# Designing a minibinder against an Enterococcus bacteriocin immunity protein

How can a small protein cover a surface that is both oily and charged? The site on this target, a bacteriocin immunity protein from Enterococcus, mixes nonpolar side chains with arginines and lysine across helices and a loop. Burying nonpolar groups is generally favorable, but taking water away from a charge is costly unless a partner replaces it.

Target sequence: MSKKSDEVNTILKLTDLALNDAEIRSDQQLTYLLIEIKKEALKGKVFYDYKRELSRYVSGFSRRNHFRVPEVLLKLMAIIKTPKAWSGL

Starting 88-residue minibinder: HLNFSKKELQDILKLSMILALMVYNDIFGEGEEIYKEFLKGKEEFTIDEAIRFFKYLRRKVKKRIKNKDQQELLEFIEDALKFLDLLQ

Modelled complex:
């Protein structure tokens, strides 16, 4: 196990999966935010300040995407702020 | 109108409800009771069940609208209800 928390490593994996998703990559605002979240995770940080922004961008993306919410984005949101049992994913 | 497989529809219903509840809990901190009532232990949802959830959540949010984050959540809920009505 690296010195990074399991949480940081999970965030890195999830942001990489999300950034490889063609529908997500077509959304510039969400892509930019995911890149920033990845940057902070590489520094070993889980950035609380992105919690609100992630929720806003994922909600906006969902509305634009016929309410098809990529599971990877919900998993990422759950790690930052939500009891894992809720994700049920 | 859109055509969804059974799996696509279930993902839309379940994940949209979870997303809305995550946002609600982030703003108000009171999502656990709603999770237990509407989501816990359920693997599949009907469109009617999802509509009942979003109407309940709308009622809770409307009582407490004070800022932009709360307005954005309400807009998501209203759009979800419009979308679900089209699916019926």
């Amino acid at each position: 196990m690296s010195k990074k928390s399991d949480e940081v490593n999970t965030i890195l994996k999830l942001t990489d999966l999300a950034l490889n998703d063609a529908e997500i990559r077509s959304d510039q605002q969400l892509t930019y935010l995911l890149i920033e979240i990845k940057k902070e995770a590489l520094k070993g940080k889980v950035f609380y300040d992105y919690k609100r922004e992630l929720s806003r961008y994922v909600s906006g993306f969902s509305r634009r995407n016929h309410f098809r919410v990529p599971e990877v984005l919900l998993k990422l949101m759950a790690i930052i702020k939500t009891p894992k049992a809720w994700s049920g994913l | 109108h859109l055509n969804f497989s059974k799996k696509e529809l279930q993902d839309i219903l379940k994940l949209s409800m979870i997303l809305a509840l995550m946002v609600y809990n982030d703003i108000f901190g009171e999502g656990e009771e709603i999770y237990k009532e509407f989501l816990k232990g359920k693997e599949e949802f009907t469109i009617d069940e999802a509509i009942r959830f979003f109407k309940y959540l709308r009622r809770k949010v409307k009582k407490r609208i004070k800022n932009k984050d709360q307005q954005e959540l309400l807009e998501f809920i209203e759009d979800a209800l419009k979308f679900l009505d089209l699916l019926q």

All structures and binding effects here, however reasonable they look, are predictions and have not been measured. Each trial alters the current lead, the best design so far. Changed residues belong to the binder, and the residues they touch belong to the target.

Trial 1. Ile12Leu and Met22Arg alter helix 1 of the starting design, where Ile12 rests against target Phe67 and Arg68, and Met22 against Leu74, Met77 and Thr82. The pair is predicted to bind far worse, and no reliable bound structure emerges. Arginine may be a poor match for a largely nonpolar patch, but its effect cannot be separated from the altered branching at position 12.

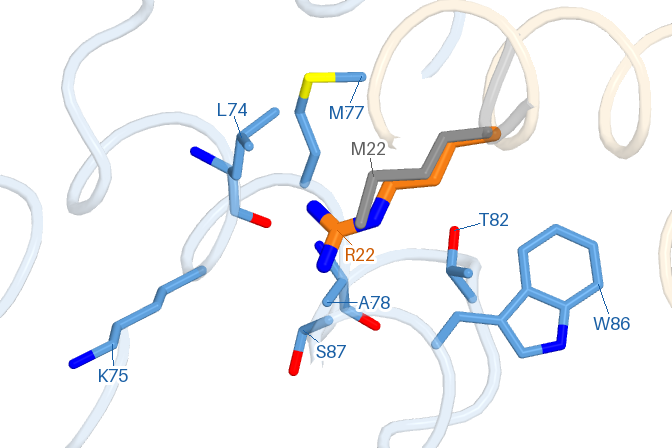
Met22Arg overlaid on the earlier pose near target Leu74, Met77 and Thr82, with the old side chain gray, the new one orange and target residues blue. The close-ups each come from a single predicted structure, whose polar contacts are dashed; the text follows the consensus of the predictions, so the two can differ.

Trial 2. Phe83Tyr adds a hydroxyl to a helix 4 ring that lies against target His66 and Phe67. The predicted loss is large, and the binder cannot be placed with confidence. Perhaps the hydroxyl lacks room or a hydrogen-bonding partner.

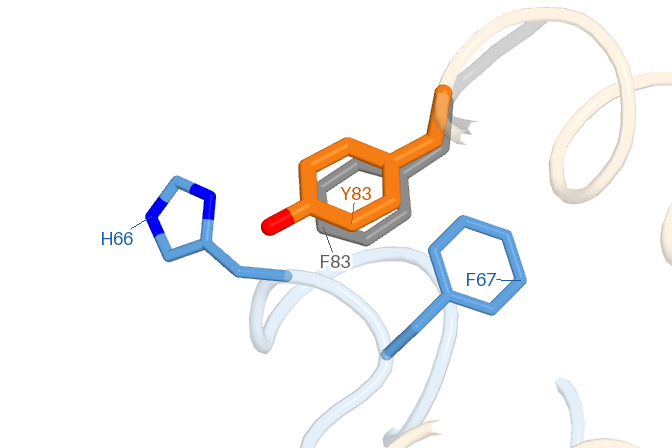
Phe83Tyr overlaid on the earlier pose, beside target His66 and Phe67.

Trial 3. Asp26Gly and Asp79Ala remove two carboxylates. Asp26 forms a salt bridge with target Lys51 and touches Lys81, while Asp79 pairs with Arg63 and touches Phe67. This variant comes out far behind in the prediction, without a dependable binding position. Lost charge pairing could be responsible, as could glycine loosening helix 1.

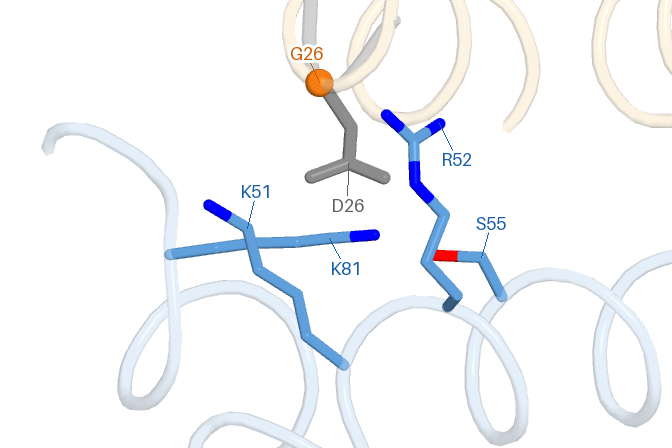
Asp26Gly overlaid on the earlier pose, near target Lys51 and Lys81.

Trial 4. Val23Ala shortens a helix 1 side chain that only grazes target Ser55 and Ser59. Predicted binding is far worse, and the arrangement of the complex becomes uncertain. Such faint contacts do not explain the loss, though valine may support the binder's own packing.

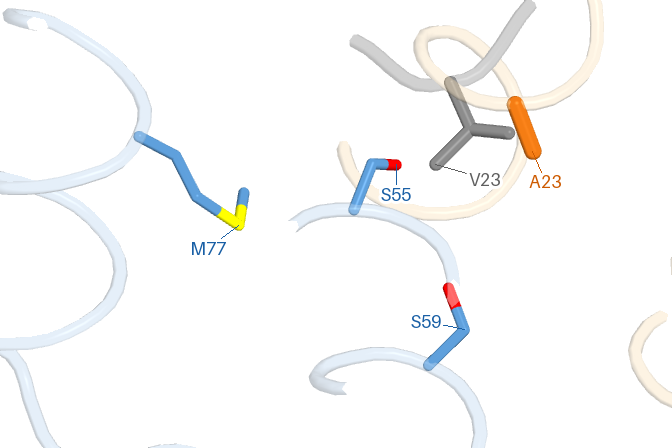
Val23Ala with target Ser55, Ser59 and Met77.

Trial 5. Asp79Leu replaces the helix 4 carboxylate that pairs with target Arg63 and leans on Phe67. A large predicted loss follows, with no trustworthy model of the complex. Leucine branches much as aspartate does but has no charge, which suggests that the salt bridge matters. That would also fit trial 3.

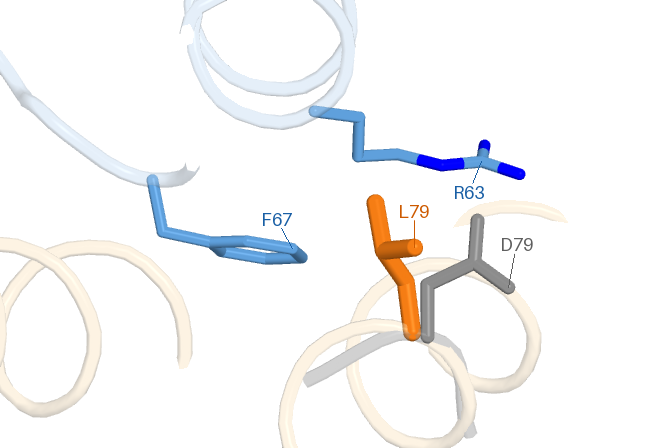
Asp79Leu overlaid on the earlier pose, beside target Arg63 and Phe67.

Trial 6. Leu15Asn and Tyr35Ile come together. Leu15 touches target Val69 and Leu74, while Tyr35, on helix 2, lies against Trp86 and hydrogen-bonds to the Ala85 backbone. The variant comes out far ahead in the prediction and becomes the current lead, carrying both changes forward. Asn15 keeps leucine's neighbors and adds a hydrogen bond to the Val69 backbone. Ile35 makes no lasting target contact, binder Leu21 and Glu32 leave Trp86, and binder Met22 leaves Thr82. An amide suits an exposed loop backbone, and the binder may also sit differently, but this trial cannot assign the credit to either change.

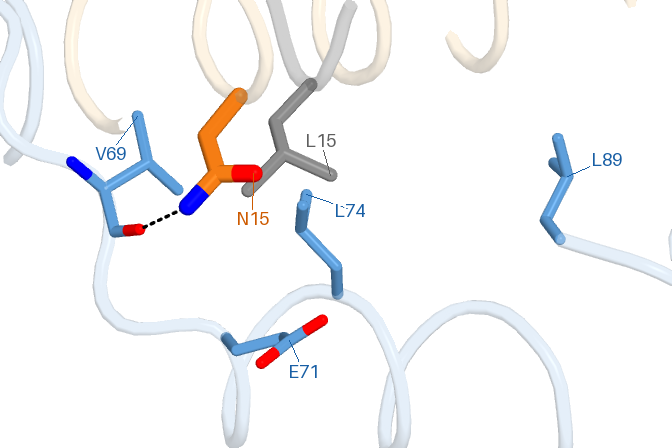
Leu15Asn with target Val69, Glu71 and Leu74.

Trial 7. Phe83Leu trades the ring against target His66 and Phe67 for a smaller, branched side chain. It is predicted to bind worse than the current lead. Leu83 keeps Phe67 but loses His66, probably because it lacks the ring's reach. Elsewhere, binder Asp26 gains a backbone hydrogen bond with Arg52 and binder Glu75 a salt bridge with Arg63, without making up the difference.

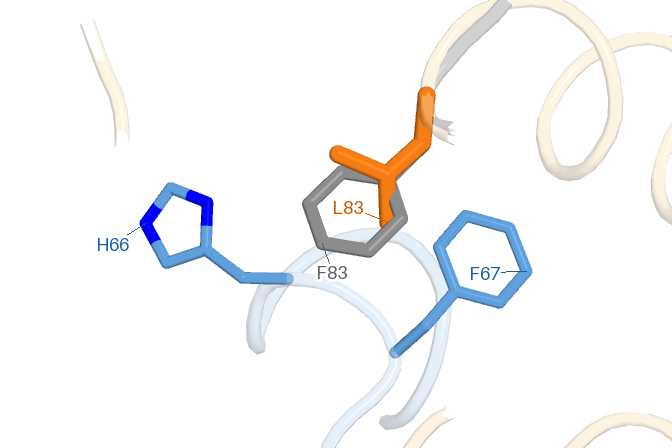
Phe83Leu beside target His66 and Phe67.

Trial 8. Phe76Lys puts a flexible, charged side chain on helix 4, where the ring covers target Ser59, Ser62, Arg63 and Phe67. The result is a large predicted loss. Lys76 hydrogen-bonds to Ser59 and still touches Arg63, but gives up Ser62 and Phe67, and binder Phe83 loses His66. Reduced packing and a positive charge beside arginine likely outweigh the new bond.

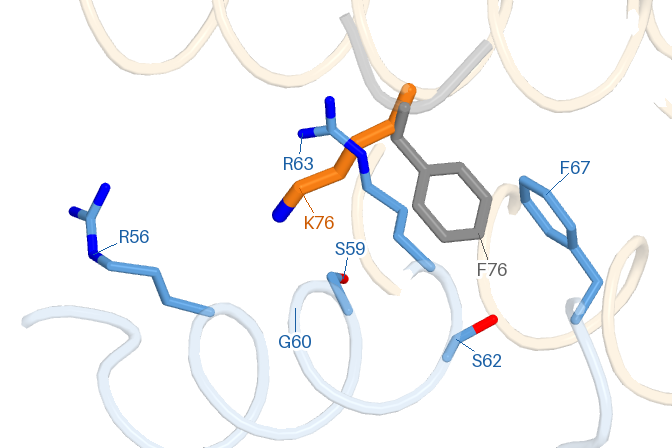
Phe76Lys among target Ser59, Ser62, Arg63 and Phe67.

Trial 9. Asn25Ser accompanies Asp69Leu. Asn25 has no consistent target partner in the current lead, whereas Asp69 forms salt bridges with target Arg52 and Arg56. Predicted binding is about the same, and neither change is kept. Ser25 remains unengaged, and Leu69 lies against Arg52. These salt bridges may add little, or packing along arginine's carbon chain may compensate for them.

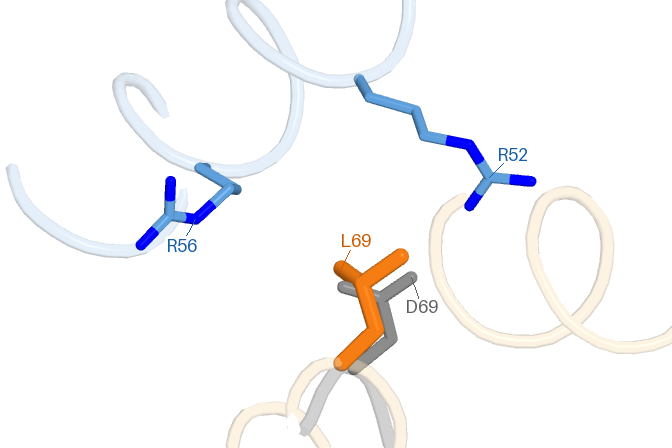
Asp69Leu with target Arg52 and Arg56.

Trial 10. Asn25Thr places a branched, hydroxyl-bearing residue at that same unengaged helix 1 position. The prediction is essentially level, so the current lead stands. Thr25 just brushes target Trp86, apparently too lightly to matter.

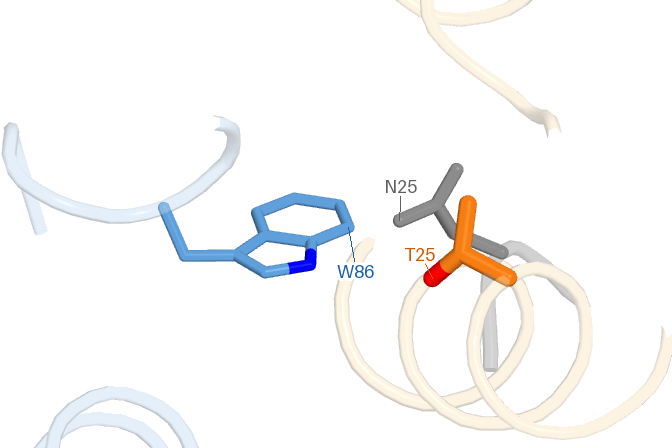
Asn25Thr near target Trp86.

Trial 11. Phe83Ser substitutes a small polar group for the ring on target His66 and Phe67. The variant falls far behind in the prediction and has no well-defined placement. Serine presumably leaves bare much of the loop surface that phenylalanine covers.

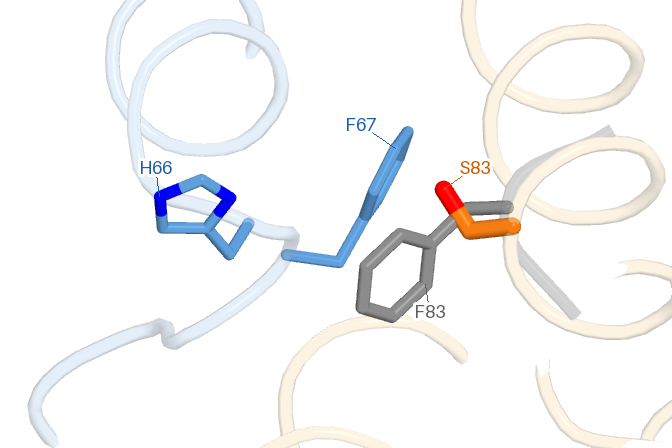
Phe83Ser overlaid on the earlier pose, beside target His66 and Phe67.

Trial 12. Leu19Phe enlarges a helix 1 residue seated among target Val58, Val69, Leu74 and Met77. It brings a predicted gain and joins Asn15 and Ile35 in the current lead. Phe19 retains those neighbors and also reaches Ser55 and Ser59, while binder Phe4 picks up His66. The broader ring seems to fill this mostly nonpolar hollow more completely.

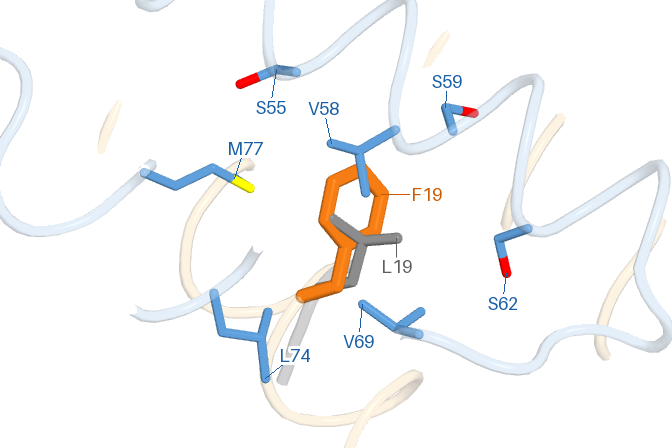
Leu19Phe among target Ser55, Val58, Ser59, Val69, Leu74 and Met77.

Trial 13. Ile35Tyr returns tyrosine to a position where isoleucine has no regular contact with the target. The variant is predicted to bind about equally well, and Ile35 stays. Tyr35 regains Trp86 and the hydrogen bond to the Ala85 backbone. Binder Ile18 also meets Trp86, and binder Met22 exchanges Ala78 for Leu74 and Thr82. Engaging the target's tail appears to bring little net benefit.

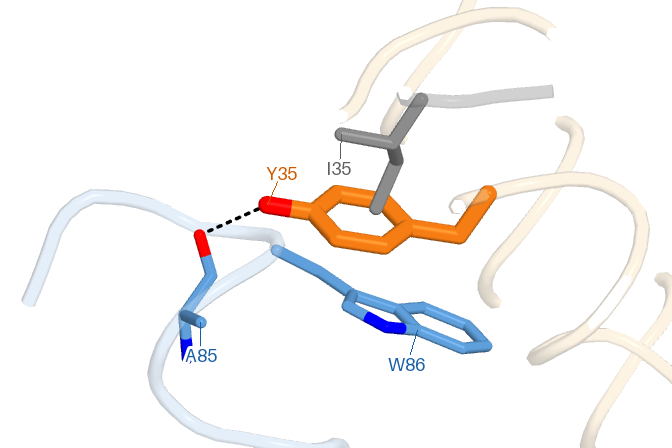
Ile35Tyr with target Ala85 and Trp86.

Trial 14. Asn15Met removes the amide that hydrogen-bonds to the target's Val69 backbone and sits against Val69 and Leu74. The prediction hardly moves, and Asn15 is retained. Met15 touches both residues without the hydrogen bond, and binder Met22 gains Leu74. Packing may substitute for the bond, so that bond alone is a doubtful explanation for trial 6.

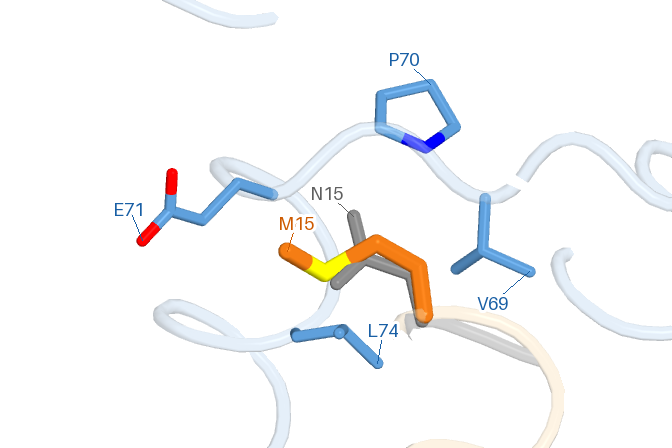
Asn15Met with target Val69, Pro70, Glu71 and Leu74.

Trial 15. Phe76Leu and Ala80Val redistribute bulk along helix 4. Phe76 contacts target Ser59, Arg63 and Phe67, and Ala80 also meets Phe67. Together the changes come out behind in the prediction. Val80 keeps Phe67, but Leu76 only skims the ring's former partners. Binder Ser16 gains a hydrogen bond to the Phe67 backbone and Met22 gains Leu74, while binder Leu2 loses His66 and Phe19 loses Val69. Thinner packing at 76 is a plausible cause, although valine may contribute.

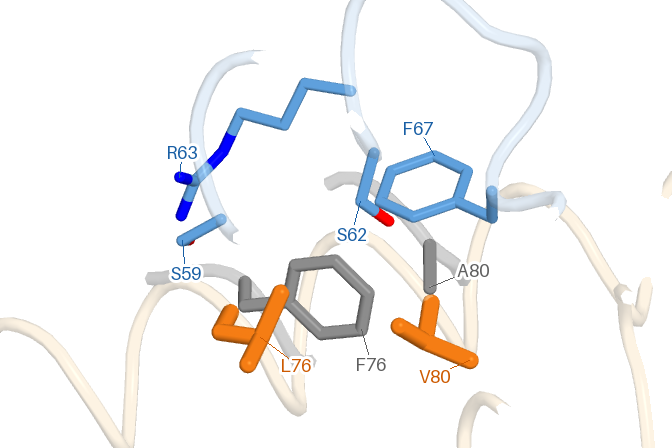
Phe76Leu and Ala80Val with target Ser59, Ser62, Arg63 and Phe67.

Trial 16. Ala80Met lengthens the small side chain touching target Phe67. There is no appreciable predicted gain or loss, and alanine remains. Met80 touches the same ring and finds no further partner, suggesting that the extra length is merely tolerated.

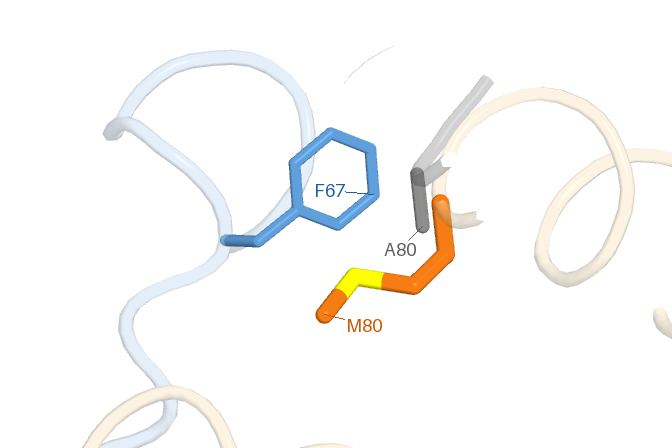
Ala80Met beside target Phe67.

Trial 17. Phe19Leu and Phe83Val shrink two rings, the first in the hollow around target Val58 and Met77, the second on His66 and Phe67. This design is predicted to bind far worse. Leu19 no longer reaches Ser55 or Ser59, and His66 loses contact with binder positions 2, 4 and 83. Trial 12 suggests that leucine accounts for some of the loss, and uncovering His66 may add to it.

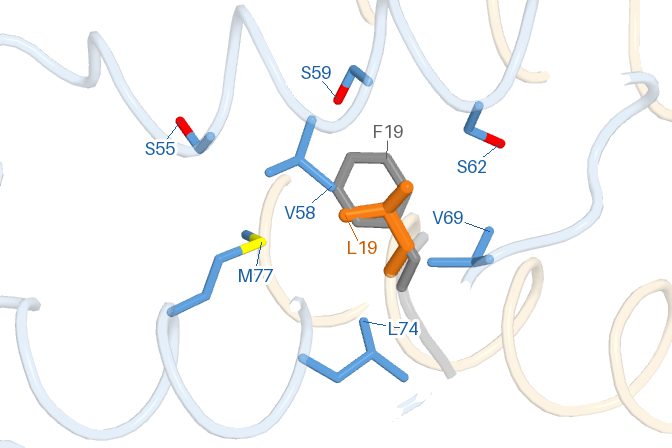
Phe19Leu among target Ser55, Val58, Ser59, Val69, Leu74 and Met77.

Trial 18. Phe83Glu brings a carboxylate to the ring's place against target His66 and Phe67. It comes out behind in the prediction, although Glu83 still touches both. Since glutamate and leucine cost less in their trials than tyrosine or serine, neither oiliness nor aromaticity alone explains this position. Phenylalanine's particular fit seems to count.

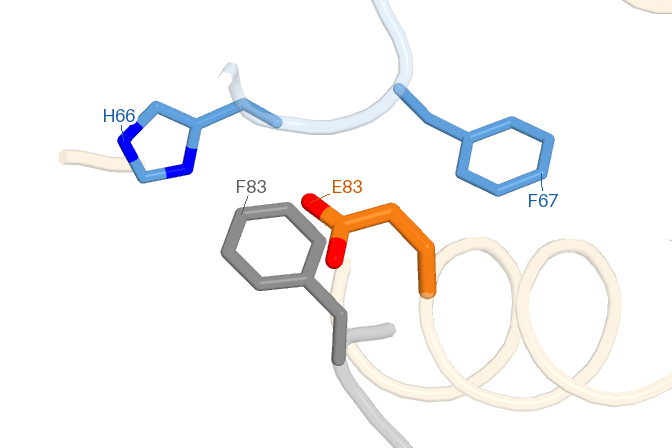
Phe83Glu beside target His66 and Phe67.

Trial 19. Ile12Tyr introduces a large ring where isoleucine meets target Phe67 and Arg68. The predicted loss is large. Tyr12 keeps Phe67 but not Arg68, and binder Phe4 comes away from His66. The ring may be too bulky to settle against this loop as isoleucine does.

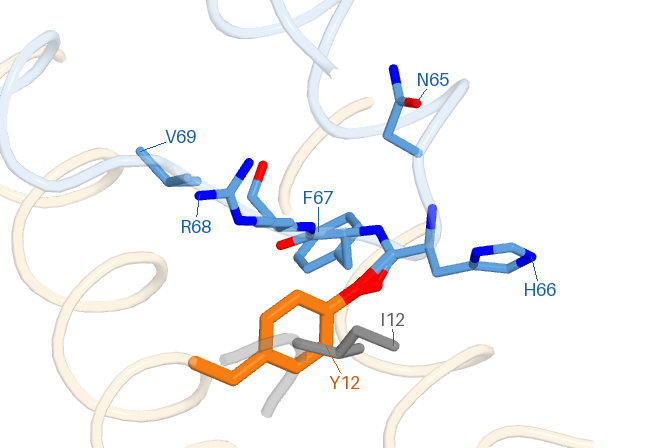
Ile12Tyr with target His66, Phe67, Arg68 and Val69.

The best design overall is the one from trial 12. It carries Leu15Asn, Leu19Phe and Tyr35Ile, has a confidently modelled interface, and is predicted to bind far better than the starting design.

Final sequence: HLNFSKKELQDILKNSMIFALMVYNDIFGEGEEIIKEFLKGKEEFTIDEAIRFFKYLRRKVKKRIKNKDQQELLEFIEDALKFLDLLQ

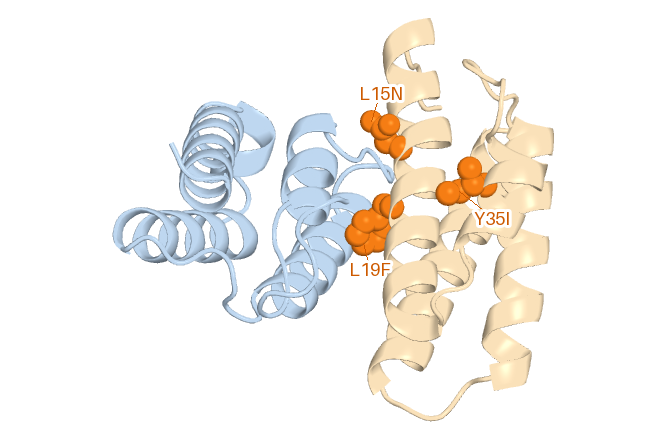
The whole final complex, with the target pale blue, the binder pale orange and side chains that differ from the start as orange spheres.

For this target, the predictions favor close nonpolar packing from binder helices 1 and 4. Phenylalanine is preferred at 19, in the hollow lined by target Val58, Val69, Leu74 and Met77; at 76, across Ser59, Arg63 and Phe67; and at 83, against His66 and Phe67. They also favor keeping isoleucine at 12, valine at 23 and aspartate at 79, opposite target Arg63. Binder Met22 and Asp26 are prudent to keep, though each is altered only alongside another change.

There is more freedom at binder position 15, where asparagine and methionine are predicted to serve similarly, and in the substitutions tried at 25, 35 and 69. Position 80 accepts alanine or methionine. The predictions argue against shrinking the three phenylalanines, placing tyrosine at 12 or 83, putting a positive charge at 76, or removing the negative charge at 79.